Variants of a minibinder against a bacterial AbiEii/AbiGii family protein

The target is a bacterial nucleotidyl transferase of the AbiEii/AbiGii toxin family.

Target sequence: MSPQSLLPDTISWRMDKTLTVINELEAEGVIGRYAIGGAIGLMFYVEPTATYDLDVFCYLPQSGLLIDLGPLYADLAKRGYQPTEGEHVSIEGIPVQFLPPSTDLVKEALDEALDKEFGGVQTRVFQYEHLLAIMAETNRSKDKLRIAQALESAQPDQEKLNDILTRHNLLDKWSRITA

Starting binder sequence: RKIRRVIVYEERISDEWVVVTMKVIDDDGGVGYARVFDQAGVRFRIEVTDDTVTVVFDSGTRHVVFEQ

Folding the sequences together gives this model.
Amino acid sequence: MSPQSLLPDTISWRMDKTLTVINELEAEGVIGRYAIGGAIGLMFYVEPTATYDLDVFCYLPQSGLLIDLGPLYADLAKRGYQPTEGEHVSIEGIPVQFLPPSTDLVKEALDEALDKEFGGVQTRVFQYEHLLAIMAETNRSKDKLRIAQALESAQPDQEKLNDILTRHNLLDKWSRITA
Amino acid sequence: RKIRRVIVYEERISDEWVVVTMKVIDDDGGVGYARVFDQAGVRFRIEVTDDTVTVVFDSGTRHVVFEQ
């Protein structure tokens, strides 16, 4: 083993390799339009907190009443990436979860996602205000904490956030979470 | 090889969607996985044969999610 192969990888270095694979999946039509959400998406706007999974929101083919990840996983397997017992596939060392846009809010976030660059690799990321609204919509205990921590780190465009929350009927939920 | 056991895990991810993961164990101890997003409120059952796992809806619609 050469000394260079012992150099520690950073999350930034591995993330760019992971994003390259995801961009190839999109370019080849294995997944539709995608964007990054969740905790890693939030890191583009606020100070990072803990270790994390990569949440890839994307359009996926639907078969009747199901979205079957079998074809995507078959393609990933040809590339050397195998699904595990969990909901994730490890791609270049990063656990990746592929998620359909499950609500009108998430569809809007995906369609309006911003072009970003990470480690020299182009990608797409949900807007900060959409990430906040999605956390309010999901409303898990960890989402409440994450909203509070995010607001301490960065202020959203308040008019944009209020517009999103109003259109998606989340003002009451938001008020209760941030009270 | 013959499918011996299927363990089903469910998690609701939104008002509209449930993630269903099926851990498929064969008679040699081999393990495979099938994973789908299913619409919340749509009931289904799992049918297992020697070589397939199939999701069956109350309507009678069938979708094979795993084959040996």

All structures and effects on binding described here are computed rather than measured, and they may be mistaken.

(1) The starting binder is the parent sequence until a design overtakes it. The first design changes W to L at position 17, in the binder's second strand. The parent cannot be placed reliably on the target, so the contacts of its residues are unknown. Computed binding stays about level, and the change is not kept. L17 rests against target P100 and S102, with no evident advantage.

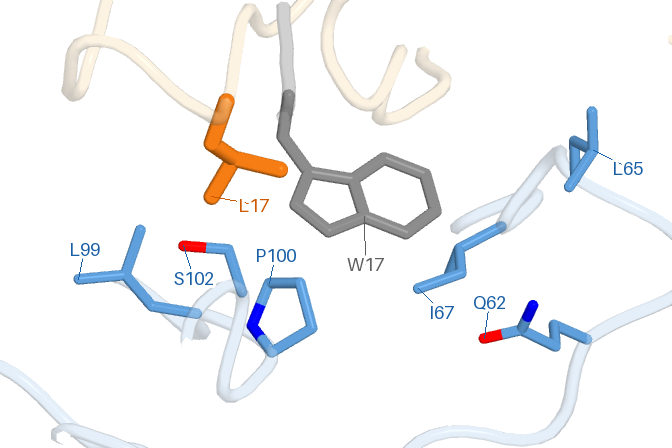
W to L at binder position 17, with the old side chain in gray, the new one in orange and target residues, including I67, P100 and S102, in blue. Dashes in these pictures mark polar contacts in a single prediction; some don't hold up in repeat predictions, and the text doesn't count them.

(2) This design combines E to P at position 11, in the first strand, with V to L at position 19, in the second. It comes out behind in the prediction and has no dependable placement. Proline lacks the backbone NH used in strand pairing and may disturb the sheet, but its effect cannot be separated from the leucine's.

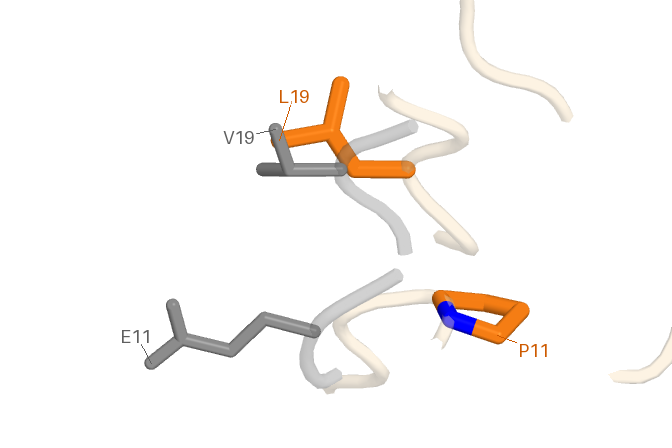
E to P at position 11 and V to L at position 19, with the parent overlaid on the new pose and no target residue near enough to draw.

(3) The binder's fifth and sixth strands receive F to Y at position 57 and H to F at position 63. Predicted binding is weaker than the parent's. Both positions remain aromatic, one gaining a hydroxyl and the other losing its ring nitrogens, but there are no trustworthy contacts to explain the result.

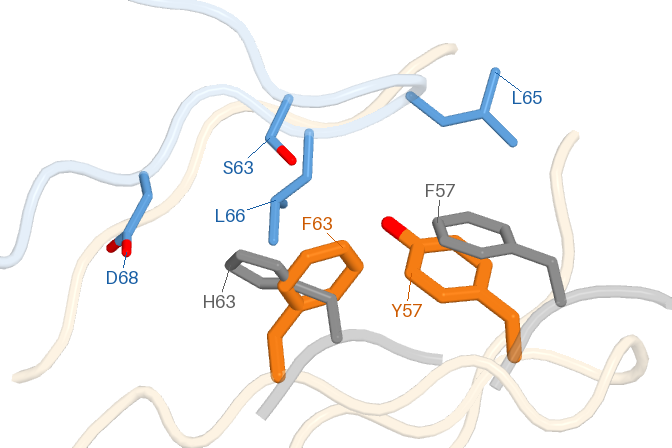
F to Y at position 57 and H to F at position 63, beside target S63, L65, L66 and D68.

(4) Here W to Y at position 17 accompanies R to P at position 35, in the third strand. Computed binding goes down, and the binder's location remains uncertain. A proline within a strand is again a plausible cause, although the tyrosine may contribute.

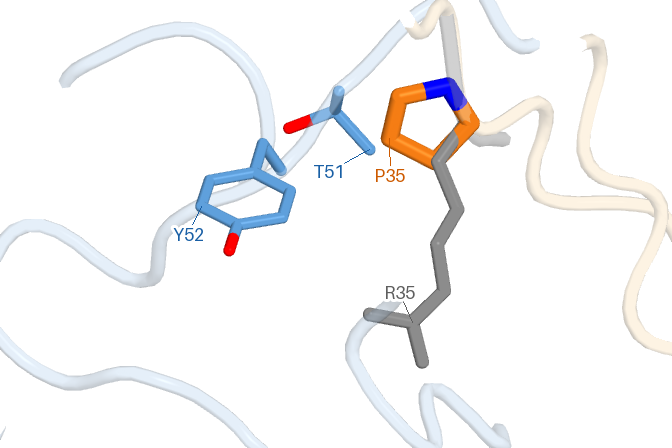
R to P at position 35, with target T51 and Y52 and the parent overlaid on the new pose.

(5) F to L at position 37 removes a ring from the third strand, while F to W at position 57 enlarges one in the fifth. The design is predicted to bind more weakly than the parent. Without a settled placement, the cause stays open.

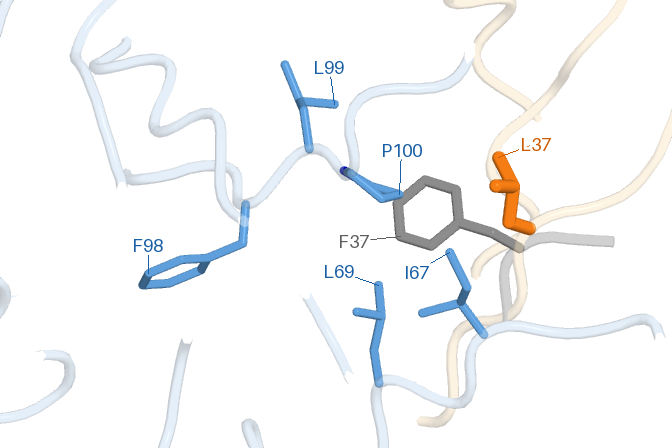
F to L at position 37, among target I67, L69, F98, L99 and P100.

(6) A single change, H to T at position 63, replaces the imidazole ring with a short, branched side chain. It is predicted to be harmful. Threonine generally suits strands, so the loss may reflect something histidine itself supplies, though the modelled complex is too uncertain to show what.

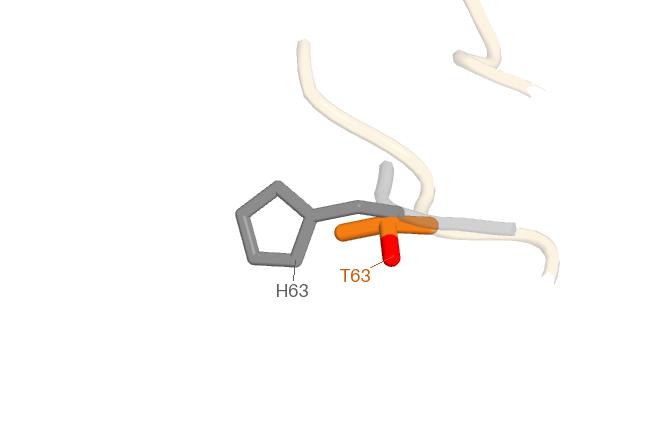
H to T at position 63, with the parent overlaid on the new pose and no target residue in drawing range.

(7) The next design pairs Q to H at position 39, in the third strand, with V to F at position 65, in the sixth. It falls behind the parent in the prediction. Both changes introduce rings, but no reliable contacts show whether either is at fault.

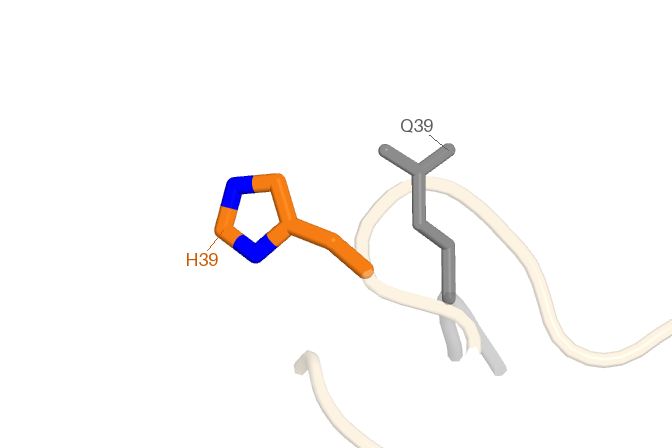
Q to H at position 39, with the parent superposed on the new pose and no target residue close enough to show.

(8) V to L at position 36, in the third strand, is combined with H to I at position 63. Predicted binding is weaker. These aliphatic side chains leave the placement unresolved, and the loss has no clear structural explanation.

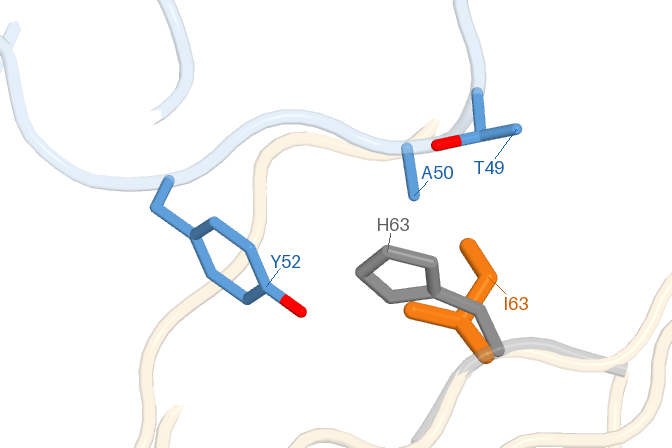
H to I at position 63, with target T49, A50 and Y52 and the parent superposed on the new pose.

(9) Y to R at position 9 puts a positive charge on the first strand, where the tyrosine's contacts are unknown. Computed binding goes up sharply, and this design becomes the parent sequence. R9 forms a salt bridge with target E87. The binder now has a defined position, its third strand hydrogen bonded to the backbone of target I67 and L69. The charge pair probably helps fix this alignment.

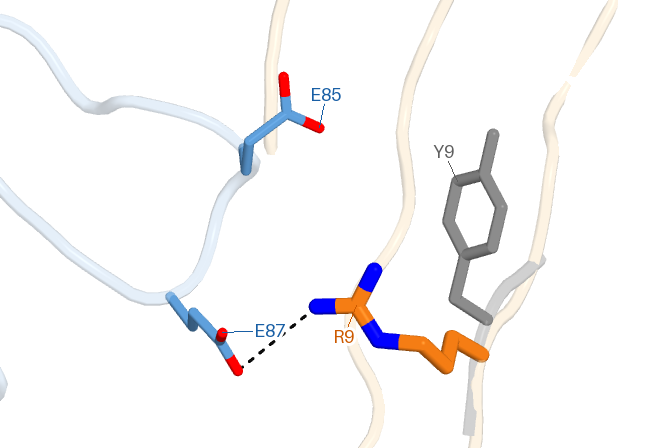
Y to R at position 9, with target E85 and E87.

(10) The changes are R to V at position 35 and F to D at position 37. In the parent, R35 pairs its backbone with target L69, lies against target L69, Y73 and E87, and hydrogen bonds to target Q97. Binder F37 pairs its backbone with target I67 and sits among target I67, L69, L99 and P100. The design is predicted to bind far more weakly and loses its defined placement. A carboxylate in that hydrophobic patch is likely to be costly, though the lost arginine contacts may also matter.

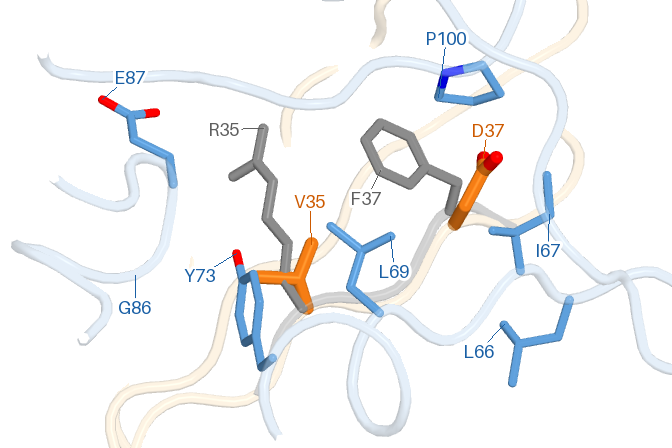
R to V at position 35 and F to D at position 37, overlaid on the parent's pose, with target I67, L69, Y73, E87 and P100.

(11) H to S at position 63 shortens a binder side chain that leans on target L66. Computed binding goes down steeply, and the binder can no longer be placed with confidence. As with threonine, a small hydroxyl side chain probably cannot cover the target leucine as the histidine ring does.

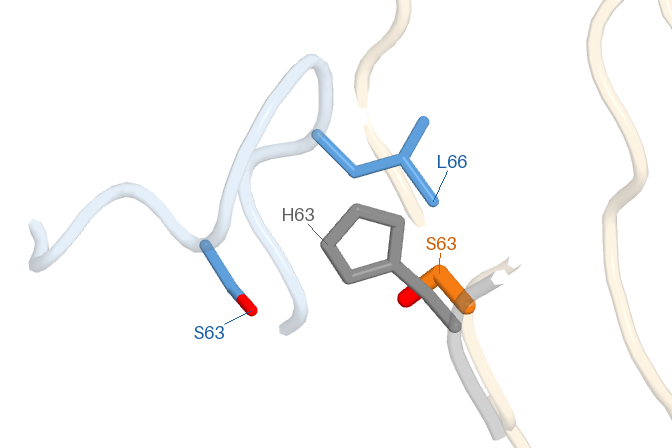
H to S at binder position 63, beside target S63 and L66.

(12) This design carries R to Y at position 35 and F to V at position 37. The parent's arginine reaches target Y73, E87 and Q97, and its phenylalanine occupies the hydrophobic patch around target I67 and L99. The pair is predicted to be very harmful, and no dependable complex results. Valine may be too small for the patch, and tyrosine lacks arginine's charge, but neither change is tested alone.

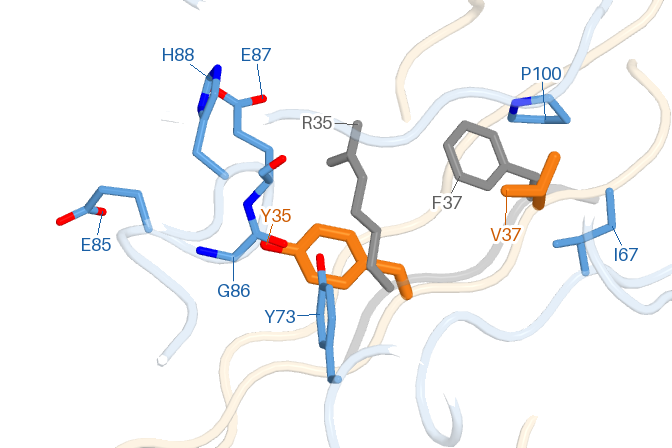
R to Y at position 35 and F to V at position 37, overlaid on the parent's pose, with target I67, Y73, E87 and P100.

(13) D to I at position 38 replaces a third-strand aspartate that only grazes target L65 and L66. The design comes out ahead in the prediction and becomes the parent sequence, retaining R9. I38 settles against target L66. Elsewhere, binder W17, V55 and F57 gain contact with target Q62, L66 and L65, respectively, while binder Q39 loses a hydrogen bond to target Q62. A nonpolar, strand-favoring residue probably suits these leucines better than a charged one.

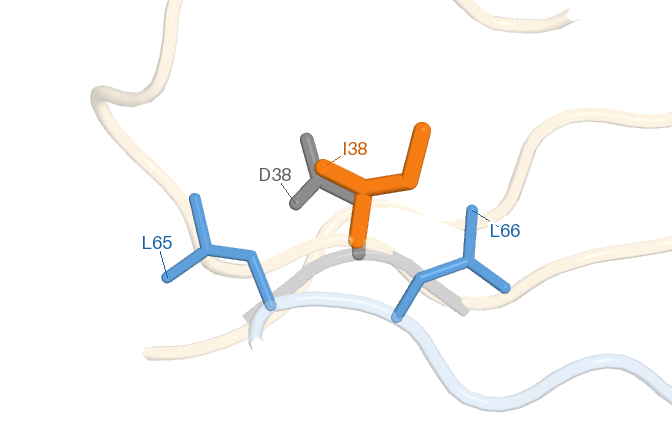
D to I at position 38, with target L65 and L66.

(14) V to Q at position 65 alters a binder residue in only marginal contact with target D68. Predicted binding is much weaker. Q65 merely brushes target L66 and D68, while binder T21 loses contact with target G86, and binder V36 with target D68. The local contacts hardly explain so large an effect; valine may instead support the shape of the binder's sheet.

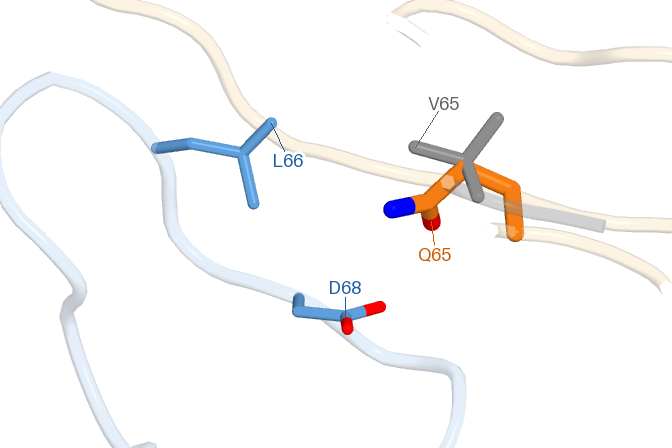
V to Q at binder position 65, with target L66 and D68.

(15) V to R at position 19 is made together with R to V at position 35. Binder V19 has no consistent target contact, whereas R35 touches target L69, Y73, E87 and Q97. The design is predicted to bind more tightly, and both changes are kept. R19 now lies along target E87 and hydrogen bonds to target Q97. V35 preserves the backbone bond to target L69 and contacts target L69, Y73 and G86. The arginine's polar role appears to pass to the neighboring strand, leaving valine to fit the nonpolar surface. Neither change earns the credit alone, but valine is evidently acceptable here alongside R19 and F37.

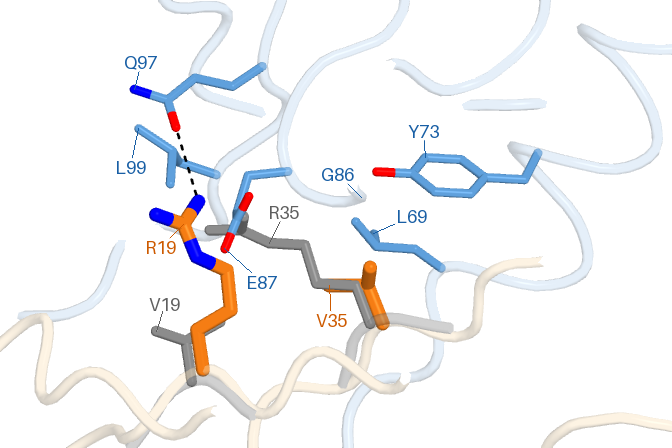
V to R at position 19 and R to V at position 35, with target L69, Y73, G86, E87 and Q97.

Design 15 is the best of the series and comes out far ahead of the starting binder in the prediction. It carries R9, R19, V35 and I38, and its interface is modelled with confidence.

Final binder sequence: RKIRRVIVREERISDEWVRVTMKVIDDDGGVGYAVVFIQAGVRFRIEVTDDTVTVVFDSGTRHVVFEQ

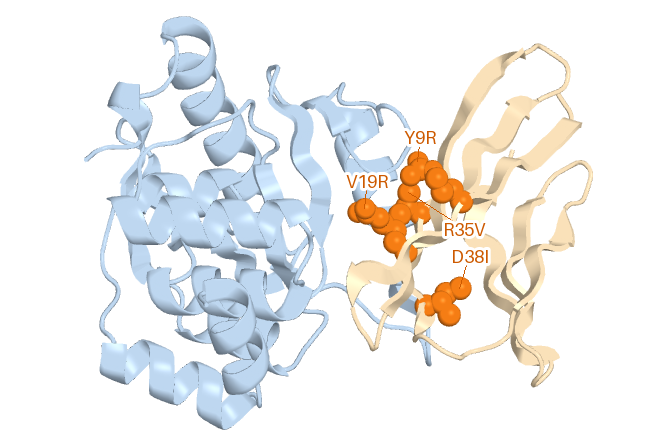
The whole final complex, with the target in pale blue, the binder in pale orange and side chains that differ from the start as orange spheres.

The predictions favor a binder whose third strand pairs with the target backbone, joining binder positions 35, 37 and 39 to target L69, I67 and L65. Nonpolar side chains suit this stretch: valine at 35 when arginine occupies 19, phenylalanine at 37 for the patch around target L99, and isoleucine rather than aspartate at 38. Binder V36, V55, F57 and H63 join I38 around target L66.

At the polar part of the site, the predictions favor arginine at binder position 9, paired with target E87, and at position 19, reaching target Q97. Binder E11 remains close to the like charge of target E87, a possible repulsion that no design tests in isolation.

The clearest changes to avoid are serine or threonine in place of binder H63 and glutamine in place of binder V65. Prolines within strands and replacements of binder F37 or F57 also accompany weaker predicted binding, although they occur only together with other changes.